User: A tyrosine sits on a loop beside the helices of this site, in a retrotransposon gag domain-containing protein from Pterygota, the winged insects.

The target sequence, possibly a single domain: MMLTEPGAVPEGSRVRMKPPHFDGKSSWTNYIRQFEAAAKANGWAPEEKATALTLTLRGDATDILQTLSPNEQEDYEALVKHLELRYGQTHLEHVYHSQLKNRCQKSNETLQEFEADIARLVRLAYPATPTTVMERLAQDRL

The starting minibinder: MSKKEKRKIKIKRIQKLIDQIDVLHKILEKMRKQIRKLSKSGGDSKKLKKLKKAHRKTFKKQQKLIVKVLEILEELRQ

A model of the two together, with the target as the first chain:
Amino acid sequence: MMLTEPGAVPEGSRVRMKPPHFDGKSSWTNYIRQFEAAAKANGWAPEEKATALTLTLRGDATDILQTLSPNEQEDYEALVKHLELRYGQTHLEHVYHSQLKNRCQKSNETLQEFEADIARLVRLAYPATPTTVMERLAQDRL
Amino acid sequence: MSKKEKRKIKIKRIQKLIDQIDVLHKILEKMRKQIRKLSKSGGDSKKLKKLKKAHRKTFKKQQKLIVKVLEILEELRQ
């Protein structure tokens, strides 16, 4: 067993940081920061970043590729811009505002289920609101 | 009044509060846009301070309504 085998880096092993996958359900803001860190560690050029970002999309997030022109799919900045427009925090808040405003009890839904979903939507739509006694006390001191 | 009717009254009150919160949200968005515009232009600093103060007061009003919604929801869980 030779120590030089792992340290003698072939070209195929120059990926030092494997970027995470993005499925459209987690925070885009957190994801893109992790992706950018991985891209920097790997020394990727913009074309390599576009290819890598495309290949890391999963689930709902892959639908963005059908809405982009071939040129936009190869352009890292354009790809990031469209993903930010669709998955950015501002877009998610607008969706939750609309869902909360329009929320009515379903015919097969208990009052308890309805109340729980309203509480969930309020917190998602207005995340700056303190929800605990400790958070309320901290806010009052600011 | 039955327990079911009391709960429906509280749900109606929550829905009215949600409508008010949404109205204040839209007002706050307009104020933020105005604040950004005045800040970029180097406009009247007295007007900017007054607008920031109004925004803070409106934001606090919205926060109180959101807390009220959460309090009513907690009452319904018990």

How do they meet?

Advisor: That tyrosine is the target's Tyr126, and both binder helices touch it. Binder helix 1 also reaches target His97, Leu100 and Leu111, while helix 2 lies along Glu115, Ile118, Ala119 and Val122. All structures and outcomes here are computed, with no experiment behind them. Each step swaps binder residues in the baseline, the best design so far.

User: What happens with tyrosine in place of His25, methionine in place of Phe59 and isoleucine in place of Leu73?

Advisor: Predicted affinity falls sharply, and no reliable pose emerges. His25 hydrogen-bonds to target His97, Phe59 grazes Ala128, and Leu73 rests on Glu115, Ile118 and Ala119. No single swap can be blamed.

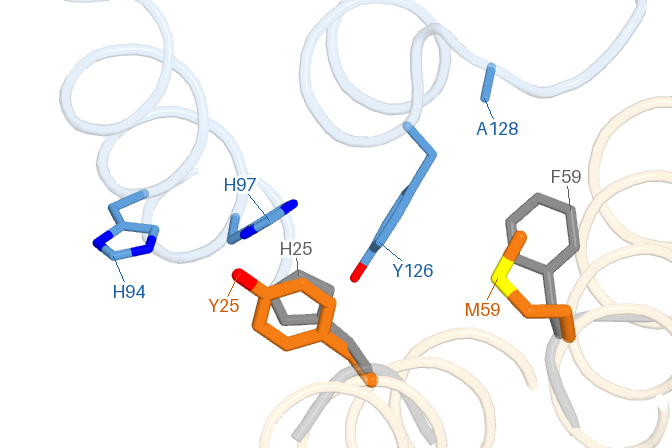
Tyr25 and Met59 overlaid on the earlier pose near target His97 and Ala128, with old side chains gray, new ones orange and target residues blue. Dashes in these pictures mark polar contacts in a single prediction; some don't hold up in repeat predictions, and the text doesn't count them.

User: And tryptophan in place of Ile14, glutamate in place of Ile18 and tyrosine in place of Asp19?

Advisor: This comes out far behind in the prediction, with no trustworthy placement. Ile18 packs against target Leu100, a hydrophobic partner that probably suits a charge poorly.

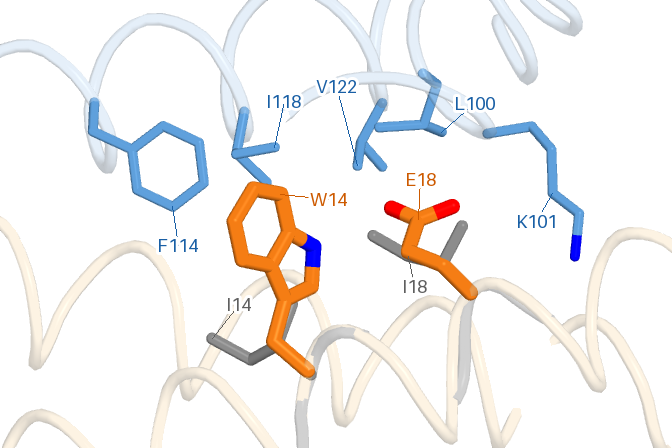
Glu18 and Trp14 on the earlier pose, near target Leu100 and Ile118.

User: Phenylalanine in place of Asp19 and arginine in place of Phe59?

Advisor: The pair is predicted to be harmless, but no improvement, so the baseline stays. The pose shifts, but both positions remain peripheral: Phe19 has no lasting contact, and Arg59 only brushes target Ala128 and Thr129.

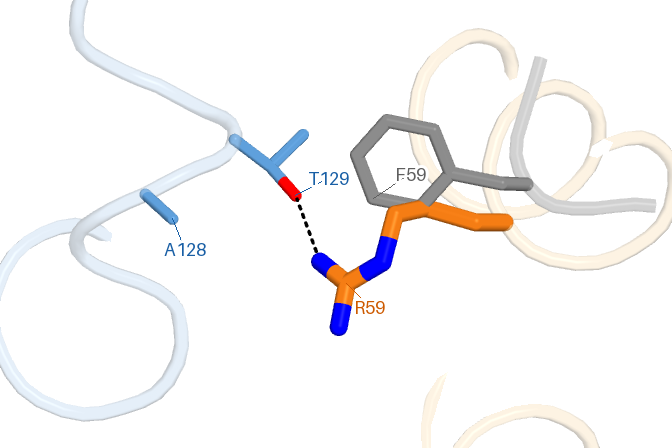
Arg59 beside target Ala128 and Thr129.

User: What about tyrosine in place of His25, histidine in place of Gln63 and alanine in place of Lys64?

Advisor: Predicted affinity decreases steeply, leaving the pose uncertain. Lys64 has no regular partner, but His25 and Gln63 hydrogen-bond to target His97 and Thr129, so disturbing both may be costly.

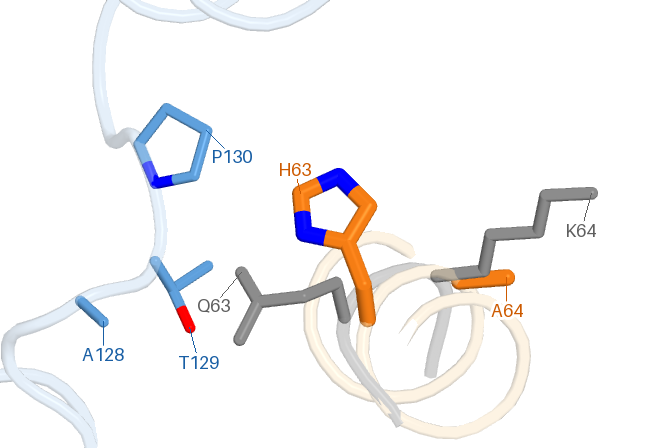
His63 and Ala64 on the earlier pose, near target Thr129.

User: Asparagine in place of Arg7, tyrosine in place of His25 and methionine in place of Glu29?

Advisor: Predicted affinity rises, making this the baseline. Asn7 keeps target Leu111 but loses the salt bridge to Glu115, which binder Arg77 now touches in a shifted pose. Tyr25 lies against target His97 and Tyr126 without the old hydrogen bond, and Met29 has no stable partner. These contacts don't explain the gain, but tyrosine at 25 cannot alone account for the earlier setbacks.

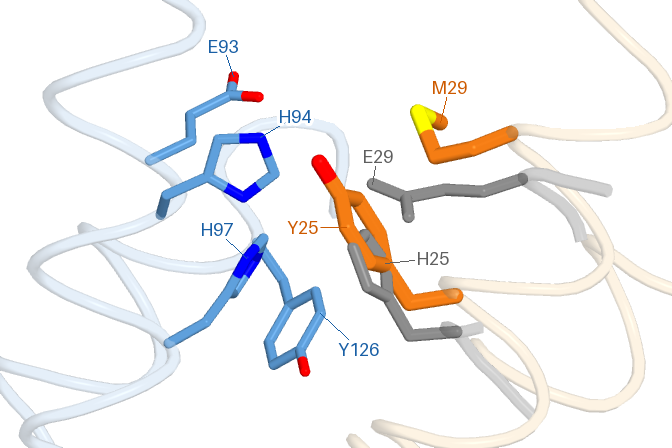
Tyr25 and Met29 with target His94, His97 and Tyr126.

User: Methionine in place of Glu74 and histidine in place of Gln78?

Advisor: Together they are predicted to be harmful. Glu74 only skims target Arg141, whereas Met74 packs against it and Leu137; position 78 stays uninvolved. Perhaps an acid suits this arginine-bearing patch better than extra packing.

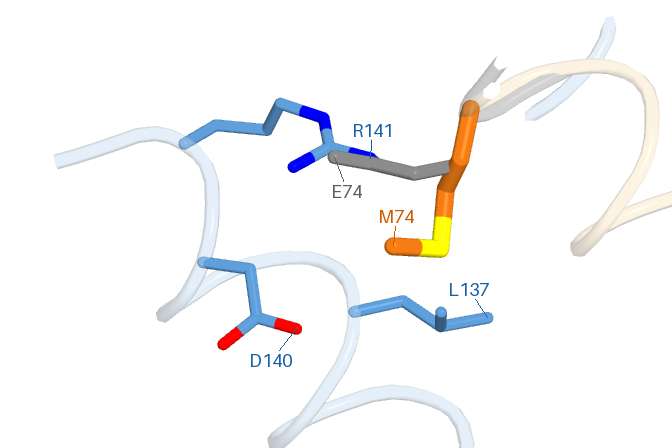
Met74 near target Leu137 and Arg141, with the old binder overlaid on the new pose.

User: Arginine in place of Tyr25 and asparagine in place of Glu71?

Advisor: Predicted affinity holds level, and neither is kept. In a shifted pose, Arg25 preserves the packing on target His97 and Tyr126 and hydrogen-bonds to His97. Asn71 trades a like-charge encounter with target Asp140 for contact with Arg141. Position 25 evidently need not be aromatic.

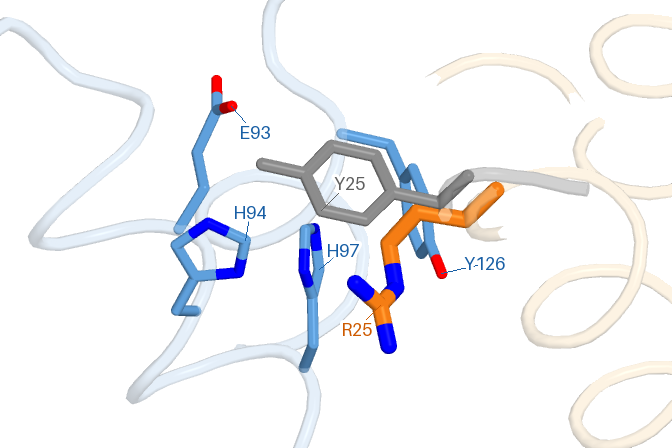
Arg25 beside target His97 and Tyr126.

User: Alanine in place of Ile21 and alanine in place of Val23?

Advisor: Predicted affinity increases, and both join the baseline. Ala21 still touches target Tyr126, while position 23 stays off the interface. Binder Tyr25 leaves Tyr126 and hydrogen-bonds to target His94, and binder Leu70 regains contact with Val122. Less bulk at 21 may let the helices settle better.

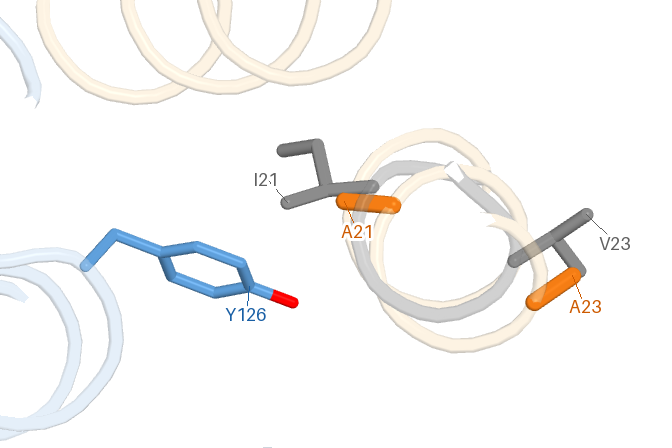
Ala21 and Ala23 with target Tyr126.

User: Phenylalanine in place of Tyr25, leucine in place of Phe59 and glutamine in place of Leu73?

Advisor: Predicted affinity falls a long way, with no dependable pose. Phenylalanine lacks the hydroxyl for bonding to target His94, and glutamine puts a polar group where leucine covers Ile118 and Ala119. Either could matter.

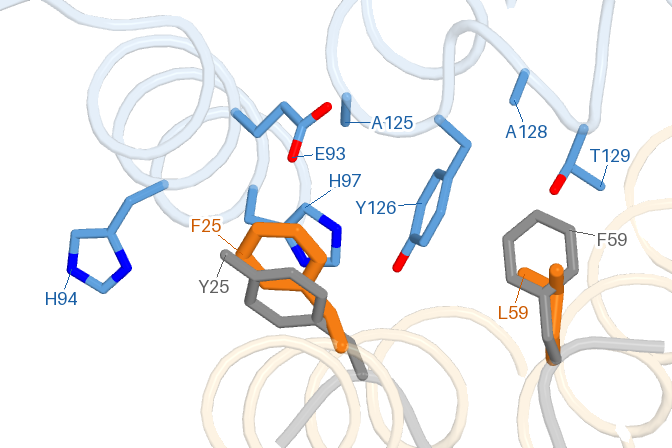
Phe25 and Leu59 near target His94, His97 and Ala128.

User: Isoleucine in place of Lys40, alanine in place of Leu70 and aspartate in place of Glu71?

Advisor: The set comes out ahead in the prediction and becomes the baseline. Position 70 exchanges target Val122 and Thr131 for Leu137. Asp71 forms a salt bridge with target Arg136, which Glu71 only grazed, and binder Glu74 forms one too. Ile40 stays clear of the target. Plausibly the smaller residues let the acids reach that arginine.

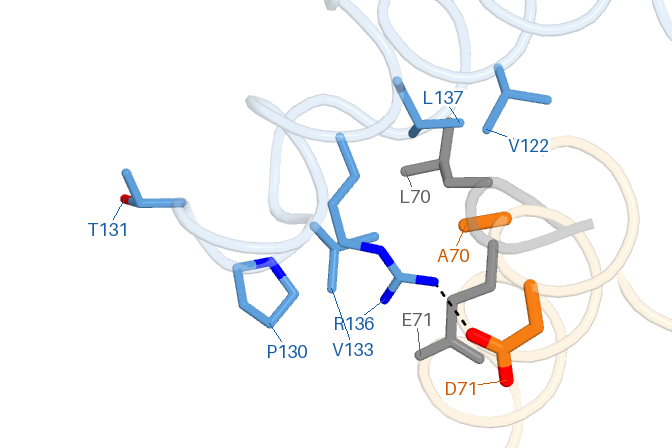
Ala70 and Asp71 near target Arg136 and Leu137.

User: Histidine in place of Ile66 and leucine in place of Arg77?

Advisor: This is predicted to be very harmful, and the placement becomes unreliable. Ile66 packs on target Val122 and Tyr126. Arg77 makes a salt bridge with target Glu115 and a hydrogen bond to the Arg136 backbone, which leucine's side chain cannot do.

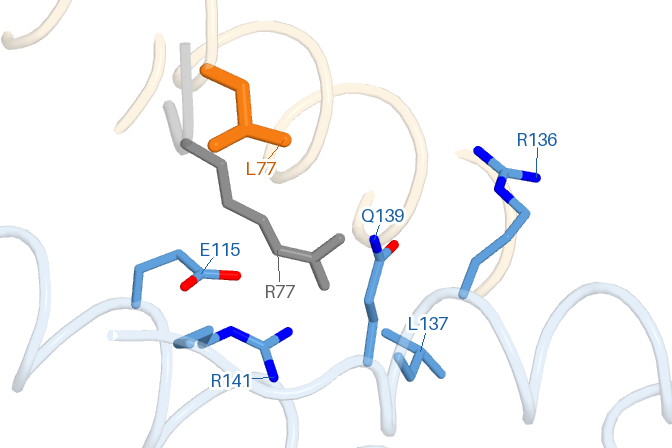
Leu77 on the earlier pose, near target Glu115 and Arg136.

User: Histidine in place of Arg36 and alanine in place of Val67?

Advisor: Predicted affinity decreases. His36 finds target Met134, where Arg36 had no partner, and Ala67 loses a faint touch on Val133. The pose shifts, separating binder Ala70 from Leu137 and binder Asp71 from Arg136, which may explain the decline.

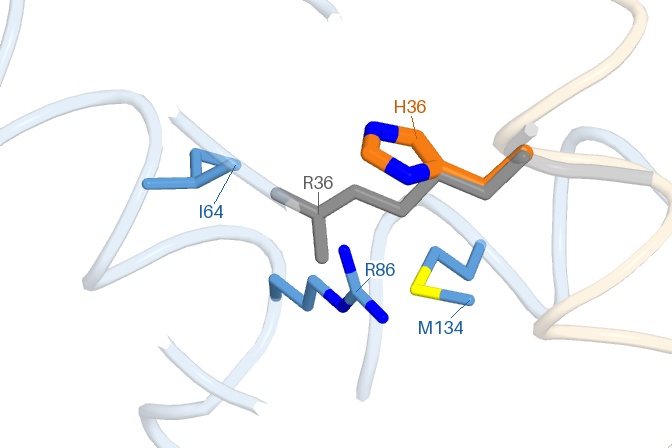
His36 near target Met134, with the old binder overlaid on the new pose.

User: Aspartate in place of Asn7, glutamate in place of Gln15 and tyrosine in place of Arg32?

Advisor: Predicted affinity is essentially unchanged, so the baseline stands. Asp7 keeps target Leu111, and Glu15 remains marginal. Tyr32 loses the salt bridge to target Glu93, perhaps offset by binder Ile18 reaching Ile118 and a backbone hydrogen bond between binder Ala21 and Tyr126.

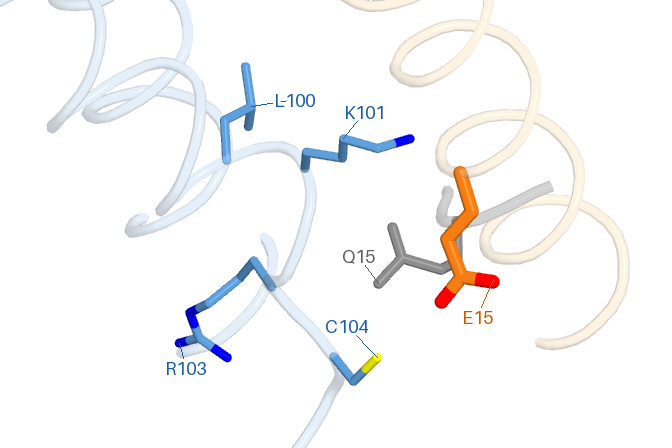
Glu15 near target Arg103 and Cys104.

User: Glutamine in place of Ile18, asparagine in place of Tyr25 and tyrosine in place of Arg77?

Advisor: The variant lands far behind in the prediction, without a credible pose. It disturbs separate anchors at once: Ile18 on target Leu100, Tyr25 on Glu93, His94 and His97, and Arg77 on Glu115.

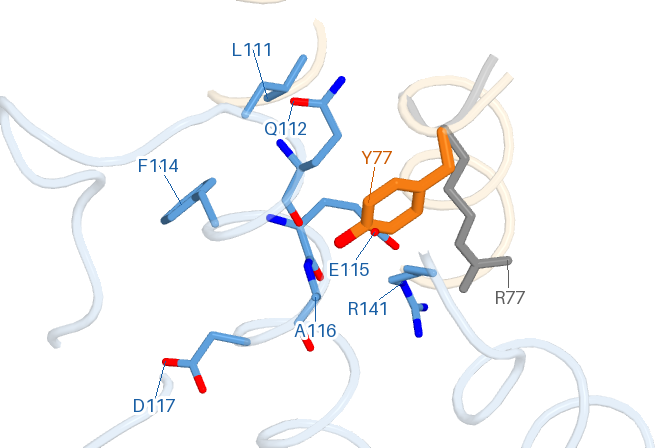
Tyr77 on the earlier pose, near target Glu115 and Arg141.

User: Methionine in place of Ile18, leucine in place of Val67 and tyrosine in place of Leu73?

Advisor: Predicted affinity falls heavily, and the docking is uncertain. All stay largely hydrophobic, so shape may be the issue, perhaps where leucine fits against target Ile118 and Ala119.

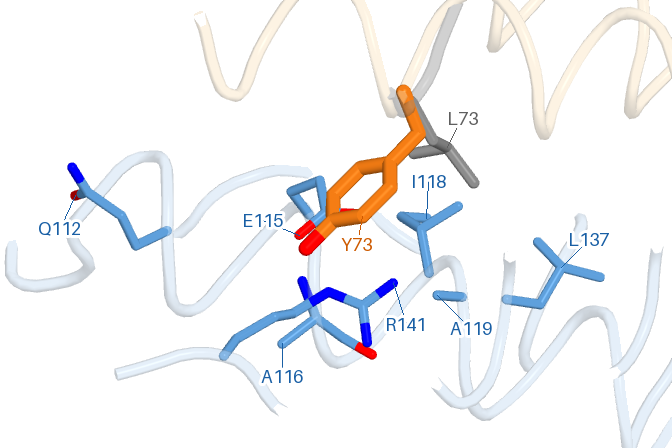
Tyr73 on the earlier pose, near target Glu115, Ile118 and Ala119.

User: Glutamine in place of Ile14, leucine in place of Met29 and serine in place of Arg77?

Advisor: These are predicted to be strongly harmful, with no convincing pose. Ile14 brushes target Ile118, and Met29 now rests on Thr90. Serine is short and uncharged, so losing Arg77's salt bridge is a likely contributor.

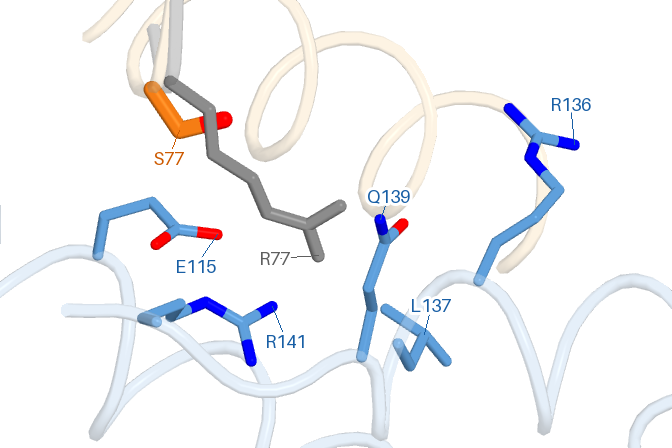
Ser77 on the earlier pose, near target Glu115 and Arg136.

User: Lysine in place of Asp19, leucine in place of Ile66 and asparagine in place of Leu73?

Advisor: Predicted affinity decreases greatly, and no pose is reliable. Lys19 could repel target Lys101, Leu66 changes the shape facing Val122 and Tyr126, and polar Asn73 seems a poor cover for Ile118.

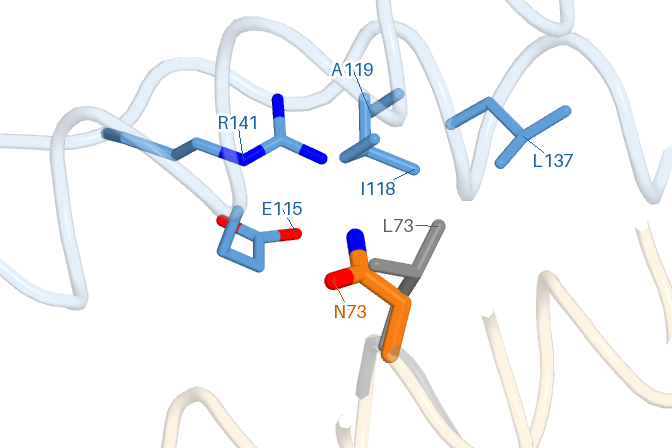
Asn73 on the earlier pose, near target Ile118 and Ala119.

User: Methionine in place of Tyr25, aspartate in place of Gln62 and asparagine in place of Arg77?

Advisor: It comes out far behind in the prediction, again without a firm placement. Tyr25 packs on target His94 and His97, Gln62 leans on Tyr126, and asparagine lacks the reach and charge that Arg77 offers Glu115.

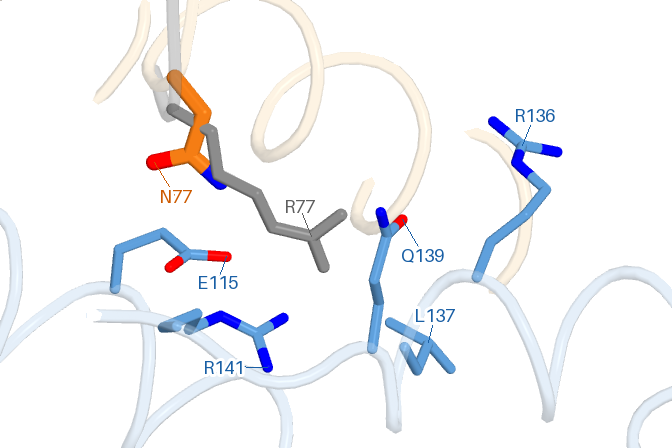
Asn77 on the earlier pose, near target Glu115 and Arg141.

User: Which design is best overall?

Advisor: The one carrying Asn7, Ala21, Ala23, Tyr25, Met29, Ile40, Ala70 and Asp71. Its modelled interface is confident, and it is far ahead of the start in the prediction.

Its sequence: MSKKEKNKIKIKRIQKLIDQADALYKILMKMRKQIRKLSISGGDSKKLKKLKKAHRKTFKKQQKLIVKVADILEELRQ

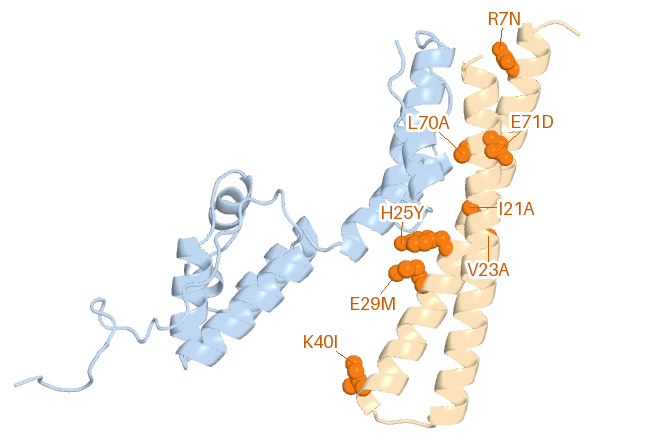
The final complex, with the target pale blue, the binder pale orange and side chains that differ from the start as orange spheres.

User: What does this target want from a binder?

Advisor: The predictions favor a well-fitted hydrophobic strip: binder Ile11 on target Leu111 and Phe114, Ile18 on Leu100, Ile66 on Val122 and Tyr126, and Leu73 on Ile118 and Ala119. Small residues suit binder positions 21 and 70, facing Tyr126 and Leu137. Position 25, beside target His97, accepts tyrosine or arginine, both sizeable and able to hydrogen-bond. Complementary charges complete the interface, with binder Arg77 against Glu115 and acids at 71 and 74 against Arg136.

The predictions argue against replacing binder Ile18, Ile66, Leu73 or Arg77, even with similar residues. Every variant that did so fared far worse, though each carried other swaps, so their individual importance remains an inference.